# Nanobody variants against a Porphyromonas levii tetratricopeptide repeat protein

Target, the tetratricopeptide repeat protein (possibly a single domain): YPAESKEFKEVFDIAARLYPNEPVAIINASAADIEGGNYQAAIDRLSKLSNNSAALNNMGVAYAKLGDTARAIDCFNKAIELGSSEAMANLKELSE

Starting nanobody (both chains numbered sequentially): EVQLVESGGGLVQAGGSLRLSCVASGITVRSAILAWYRQPPGNERDWVATIIKKLAVEADSVKGRFTVSRDNAKNTLYLQMNSLEPEDTATYYCWDIENLIWGQGTLVTVSS

Predicted complex (target, then binder):
């Protein structure tokens, strides 16, 4: 689902304010944070979730964007163990 | 069938060094995505190092002391552990990330 439009990002931000503990709302808001370059904000938001492969994948992306390759790998490994094919692709991309 | 067999663990004094080996069969170490993990007694498994093609990355907690490497001719992954501390005491595991296969582990005990 594209989060490229400003309107879509505003909807995700509103949903996160209305349903602050919903995992999907947190994950979608983190994607908007990452698209906007707010990598530490994404990490802070995602740290509220545990044992969630999509959250771990997005956290890994945020760490990679910050240049913290070690933490990115740790996040992607955990997401892969939980079945994330997206995290596997992101991990491989780090080696390119 | 993929198999990973770790060896090289043992008892060592603090400040010492060990080299762990993970001999692989059923995969080619040159192209595999491989990692070292460790499980301290009574604790969860912690990531130690990952090697992907030419990228080798160690966790911050062991950076500068541990080095992951491989020998493609021997189809073997290595973990060189220097300046060992009692906190490094753990069972060390080799992990094939793509196949989700773990080795049996090798115990490292670091005495003060």
């Amino acid at each position: 689902y594209p989060a490229e439009s400003k309107e879509f990002k505003e909807v995700f931000d509103i949903a996160a304010r209305l349903y602050p503990n919903e995992p999907v709302a947190i994950i979608n808001a983190s994607a908007a944070d990452i698209e906007g370059g707010n990598y530490q904000a994404a990490i802070d938001r995602l740290s509220k979730l545990s044992n969630n492969s999509a959250a771990l994948n997005n956290m890994g992306v945020a760490y990679a964007k910050l240049g913290d390759t070690a933490r990115a790998i740790d996040c992607f490994n955990k997401a892969i163990e939980l079945g994330s094919s997206e995290a596997m692709a992101n991990l491989k991309e780090l080696s390119e | 069938e993929v198999q990973l067999v770790e060896s090289g663990g043992g008892l060592v004094q603090a400040g010492g060094s060990l080299r762990l080996s993970c001999v692989a069969s059923g995969i080619t170490v040159r192209s595999a995505i491989l990692a070292w993990y460790r499980q301290p007694p009574g604790n969860e498994r912690d990531w130690v190092a990952t090697i992907i093609k030419k990228l080798a990355v160690e966790a911050d907690s062991v950076k500068g002391r541990f080095t992951v490497s491989r020998d493609n001719a021997k189809n073997t992954l290595y973990l060189q552990m220097n300046s060992l501390e009692p906190e490094d005491t753990a069972t060390y595991y080799c992990w094939d990330i793509e196949n989700l296969i773990w080795g049996q582990g090798t115990l490292v005990t670091v005495s003060s």

All structures were predicted, and each effect on binding was judged computationally from the modelled interface, not measured.

## I33R

In the starting design, which served as the first baseline, CDR1 residue I33 lay against target K92. The arginine variant ranked far worse. R33 still reached K92 but brought a positive charge beside it, and binder Y37 lost its hydrogen bond to target N77. Charge repulsion was a likely contributor.

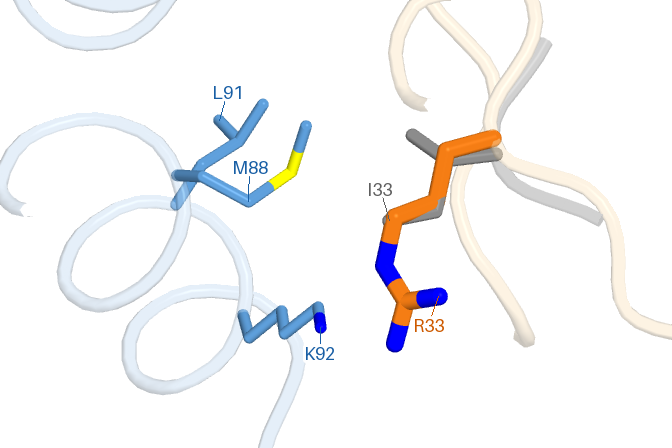
I33R near target M88, L91 and K92, with the old side chain gray, the new one orange and target residues blue. In every panel, a dashed line is a polar contact in that particular model; some don't hold up in repeat predictions, and the text doesn't count them.

## I52S

I52, in CDR2, made nonpolar contact with target L91 and S95. Serine left the ranking about level, and the baseline was kept. S52 gave up L91 but hydrogen-bonded to the backbone of target S95, which binder I33 and K54 now also reached, while binder E98 left target M88. The gains may have offset the losses.

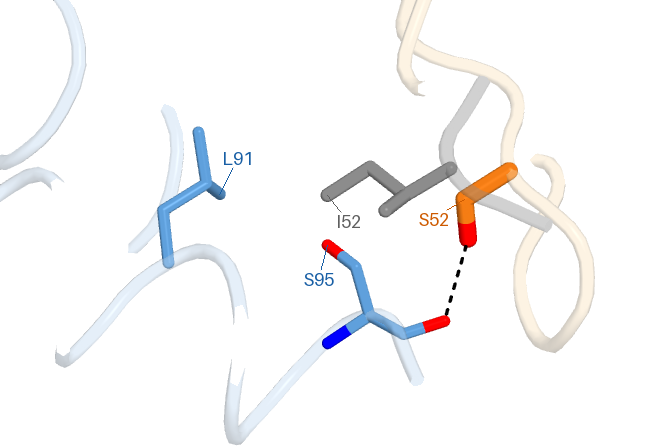
I52S beside target L91 and S95.

## L100V

CDR3 residue L100 only grazed target I80. With valine there, the design ranked worse. V100 had no persistent target contact, but losing so marginal an interaction did not readily explain the drop.

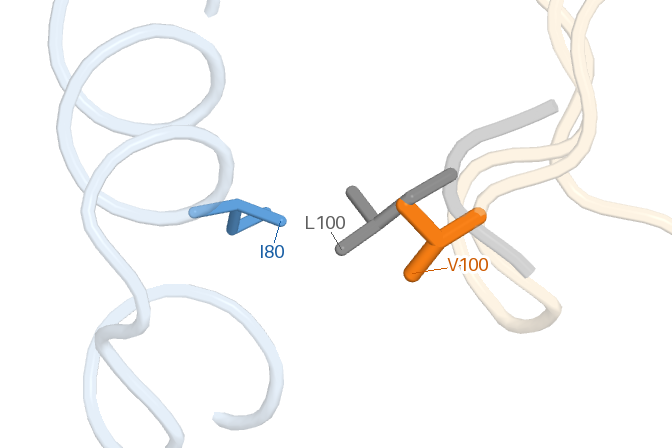
L100V near target I80.

## I33L+K53N

Binder I33 rested on target K92, while K53 in CDR2 brushed target S95 and E96. The double mutation ranked worse. L33 kept the K92 contact and N53 added a hydrogen bond to S95, so the contacts offered no clear cause, and neither mutation could be singled out.

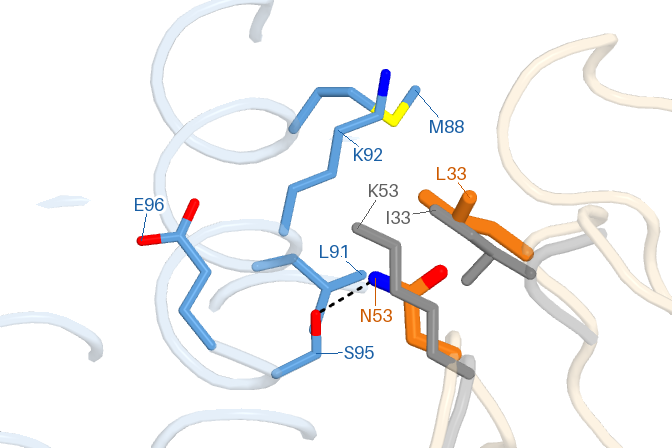
I33L+K53N with target M88, L91, K92, S95 and E96.

## E98M

E98, in CDR3, leaned on target M88 and formed a salt bridge with target K92. Methionine ranked far worse, and the complex could not be modelled reliably. Although similar in length to glutamate, methionine is uncharged, which suggested that the pairing with K92 helped position the nanobody.

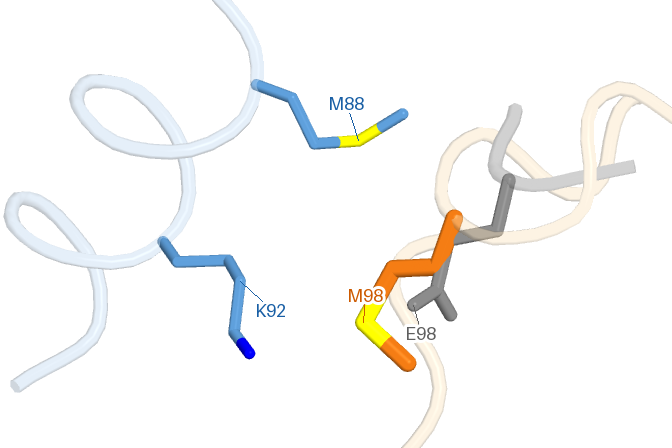
E98M near target M88 and K92.

## I52L

This mutation replaced binder I52, which touched target L91 and S95, with its isomer. The ranking was essentially unchanged, and the baseline stood. L52 reached the same residues, although binder L55 lost contact with S95. The site appeared indifferent to where the side chain branched.

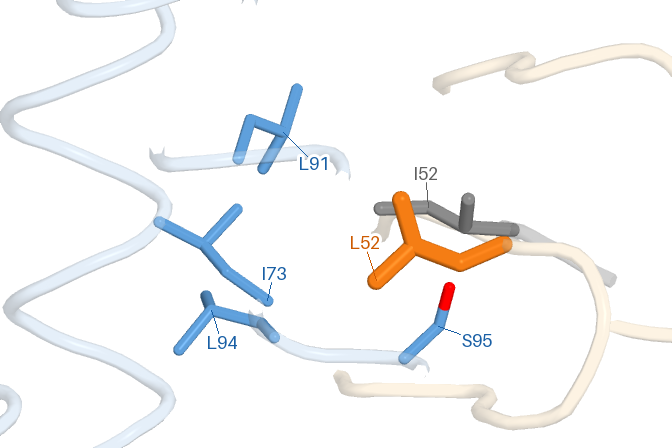
I52L among target I73, L91, L94 and S95.

## I33N+T50S

Binder I33 contacted target K92, and T50 in CDR2 contacted target I73. Together, the mutations ranked far worse. No dependable binding arrangement emerged. Both removed nonpolar surface, a plausible cost, but their contributions could not be separated.

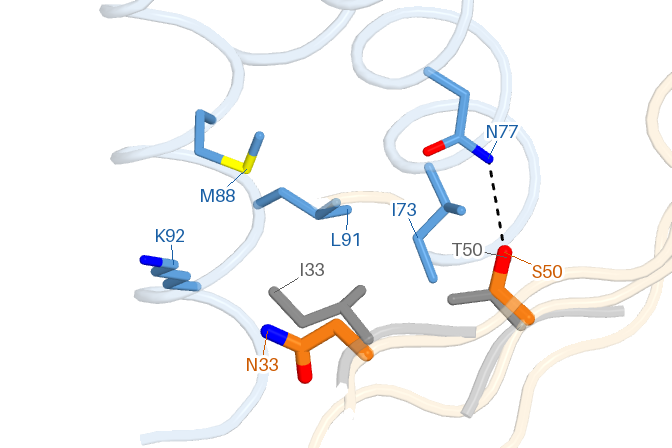
I33N+T50S with target I73, N77, M88, L91 and K92.

## K53G+V57A

In CDR2, K53 lightly touched target S95 and E96, and V57 sat against target A70 and I73. Shortening both gave a variant that ranked worse. G53 made no lasting contact, and A57 only skimmed I73. Reduced coverage of this nonpolar helix surface may have been responsible, as may the added flexibility of glycine.

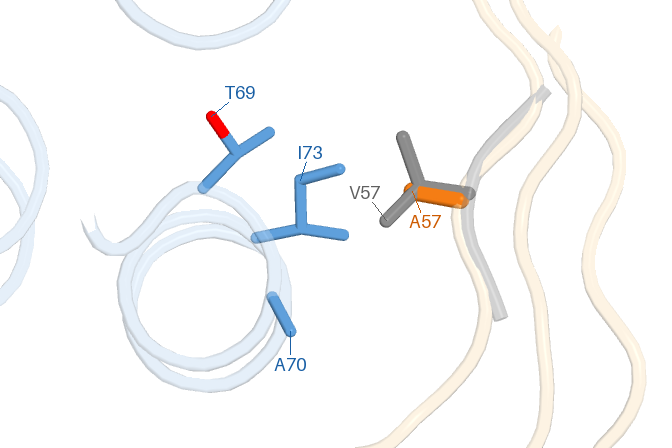
V57A near target T69, A70 and I73.

## E98D

Binder E98 combined a salt bridge to target K92 with contact to target M88. Aspartate, one methylene shorter, ranked worse. D98 preserved the bridge but no longer reached M88, while binder K53 settled against target S95. The drop was smaller than with methionine, suggesting that charge mattered most and that length also helped.

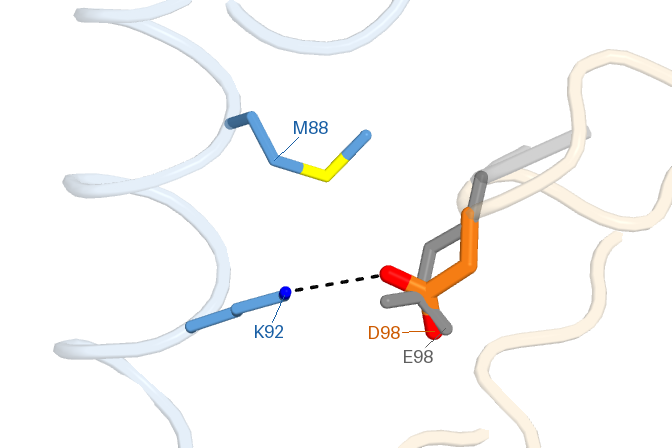
E98D beside target M88 and K92.

## L55F

L55, in CDR2, nestled against target L94 and S95. The phenylalanine variant ranked far worse. F55 made only glancing contact with them, binder Y37 lost its hydrogen bond to target N77, and binder W95 shifted from N77 to target I80. Binder D60 also moved away from the like-charged target D68. The rigid ring probably fitted poorly and displaced the wider interface.

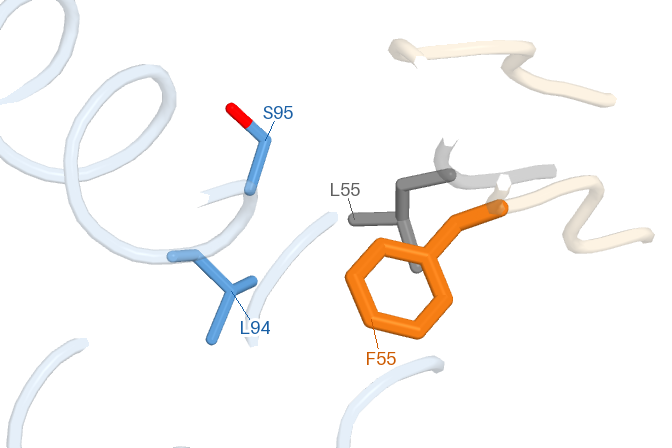
L55F next to target L94 and S95.

## K53I+E98A

Binder K53 had marginal contact with target S95 and E96, whereas binder E98 engaged target M88 and K92. This pair ranked far worse, and the prediction yielded no trustworthy placement. Given the result for E98M, loss of the salt bridge was a likely cause, although K53I could have contributed.

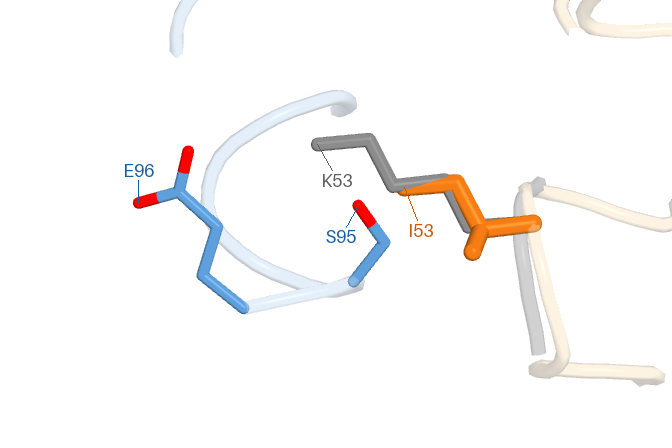
K53I near target S95 and E96, with the variant superimposed on the earlier design's pose.

## V57W

Binder V57 covered target A70 and I73. Tryptophan at this position ranked worse. W57 kept I73 but traded A70 for T69, and binder L55 lost target L94. The large ring seemed to disturb its neighbor, and, with the earlier alanine variant, hinted that a medium-sized side chain fitted best.

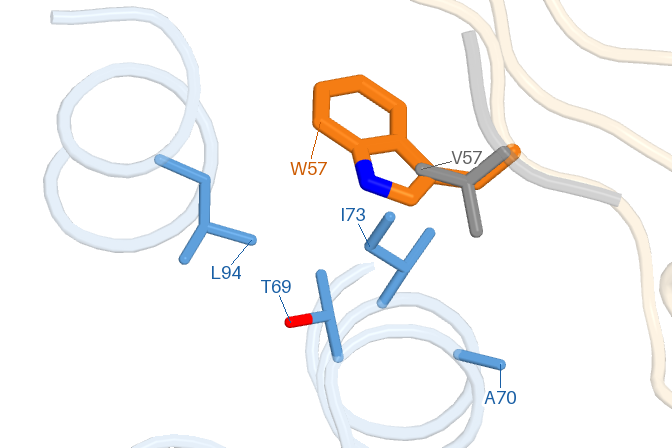
V57W among target T69, A70, I73 and L94.

## I52Q+W95K

Binder I52 touched target L91 and S95, and W95 in CDR3 lay across target N77 and E81. The combination ranked better and became the baseline. Q52 hydrogen-bonded to S95 and the L91 backbone, while K95 formed a salt bridge with E81. These polar interactions apparently outweighed the contacts that binder I97 lost with target I80 and L91. Neither mutation was tested alone, so the gain belonged to the pair.

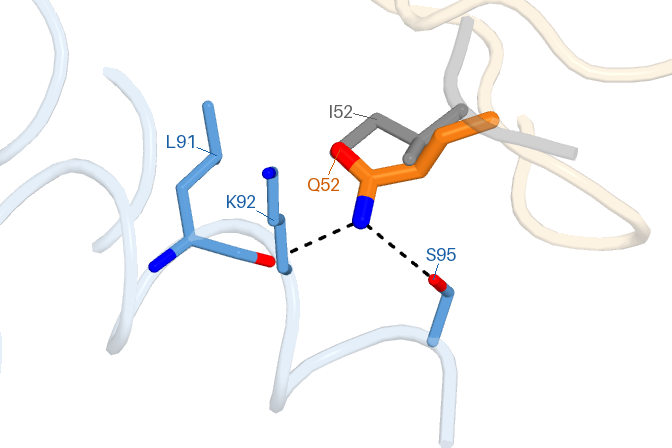
I52Q beside target L91, K92 and S95.

## E58S+L100G

Both binder residues were peripheral: E58 in CDR2 grazed target A70, and L100 grazed target I80. The variant ranked better than the I52Q+W95K baseline and replaced it. S58 remained at the fringe of A70 and G100 had no stable target contact, so the contacts did not account for the gain. Removing a negative charge or loosening CDR3 might have helped, but neither effect was isolated.

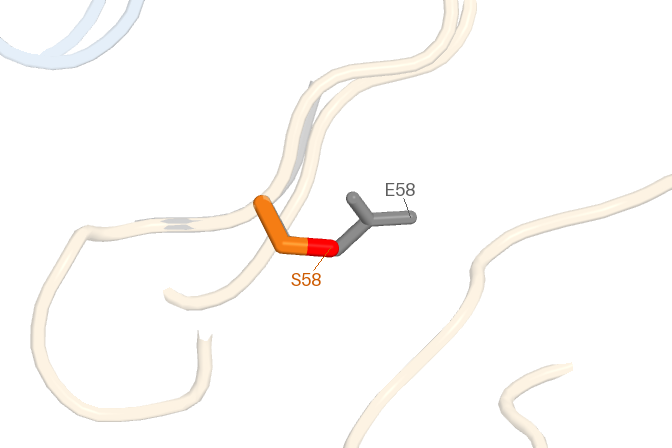
E58S, with no target residue close enough to be drawn.

## I33P+Q52W

In the updated baseline, binder I33 touched target L91 and K92, and binder Q52 hydrogen-bonded to L91 and S95. The two mutations ranked about the same and were not carried forward. P33 lost steady contact, while W52 gave up the hydrogen bonds and spread over target M88, L91, K92 and S95. Other contacts shifted too, including loss of the bond from binder Y37 to target N77. Tryptophan may have compensated by covering the surface that I33 had vacated.

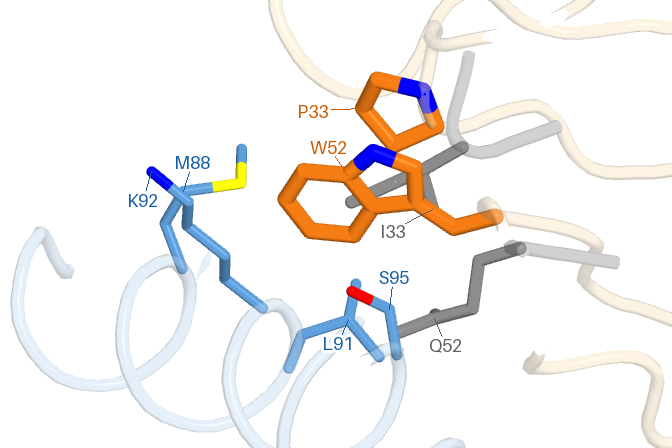
I33P+Q52W with target M88, L91, K92 and S95.

## I33M

Here binder I33, in contact with target L91 and K92, was changed alone. Methionine ranked worse. M33 retained both partners and binder I97 regained L91, but binder Q52 no longer rested on L91 and binder E98 lost target M88. The longer, more flexible side chain may have unsettled its neighbors.

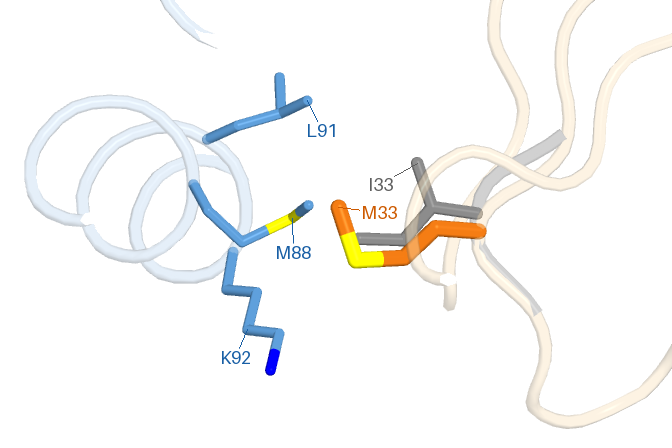
I33M near target M88, L91 and K92.

## T50Q

Binder T50 sat against target I73. The glutamine variant ranked far better and became the baseline. Q50 kept the I73 contact and added a hydrogen bond to target N77, already a partner of binder Y37. Glutamine probably suited the site because its methylene groups could cover the isoleucine while its amide reached the asparagine.

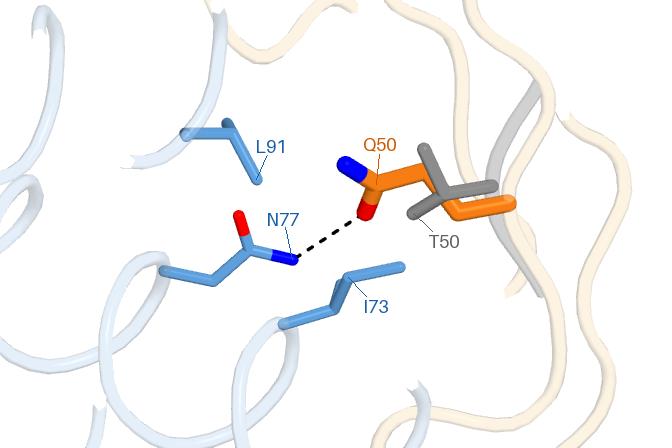
T50Q with target I73, N77 and L91.

## L55Y

Binder L55 now contacted target T69 as well as L94 and S95. With tyrosine, the design ranked far worse and the baseline was retained. Y55 stayed on L94 and S95 but missed T69, and binder I33 lost target K92. As with phenylalanine, an aromatic ring seemed to fit badly enough to disturb contacts elsewhere.

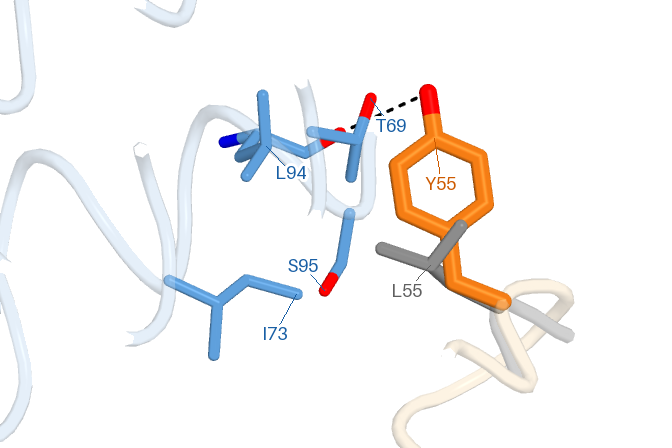
L55Y among target T69, I73, L94 and S95.

## Final design

The best design carried T50Q+I52Q+E58S+W95K+L100G. It ranked far better than the starting nanobody, and its interface was predicted with confidence.

Final sequence: EVQLVESGGGLVQAGGSLRLSCVASGITVRSAILAWYRQPPGNERDWVAQIQKKLAVSADSVKGRFTVSRDNAKNTLYLQMNSLEPEDTATYYCKDIENGIWGQGTLVTVSS

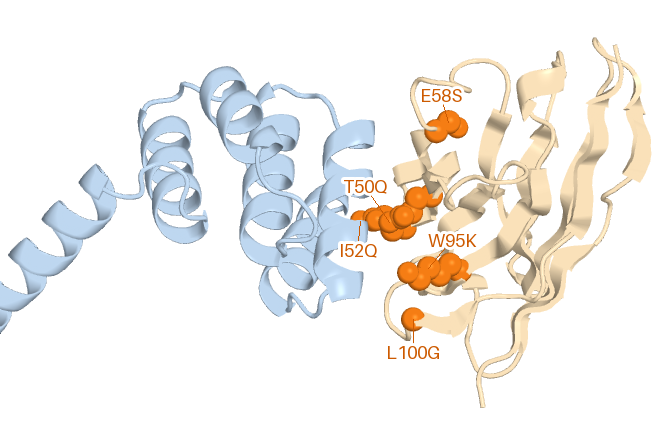
The final complex, with the target pale blue, the binder pale orange and the side chains that differ from the start as orange spheres.

## What the predictions favored

The modelled interface lay mainly on the target's helical stretches from T69 to E81 and from M88 to S95. The clearest gain came from glutamine at binder position 50, covering target I73 and hydrogen-bonding to N77. The predictions also favored glutamate at binder position 98, with the charge to pair with target K92 and the length to reach M88. Glutamine at binder position 52, bonded to target L91 and S95, and lysine at binder position 95, opposite target E81, were favored as a pair, although position 52 tolerated varied side chains. Serine at binder position 58 and glycine at 100 also helped jointly, for unclear reasons.

Medium-sized aliphatic side chains suited the remaining nonpolar contacts: binder I33 against target L91 and K92, binder L55 against target T69, L94 and S95, and binder V57 against target A70 and I73. The nanobody's framework contributed Y37 at target N77, W47 over target A70, I73 and D74, and D60 in a salt bridge with target R71, though close to the like-charged D68. These framework positions were never mutated, so their importance was untested.

The predictions disfavored a positive charge at binder position 33, an uncharged residue at 98, aromatic rings at 55 and tryptophan at 57. Overall, they favored preserving the snug aliphatic contacts while adding polar side chains long enough to reach a specific partner on the target.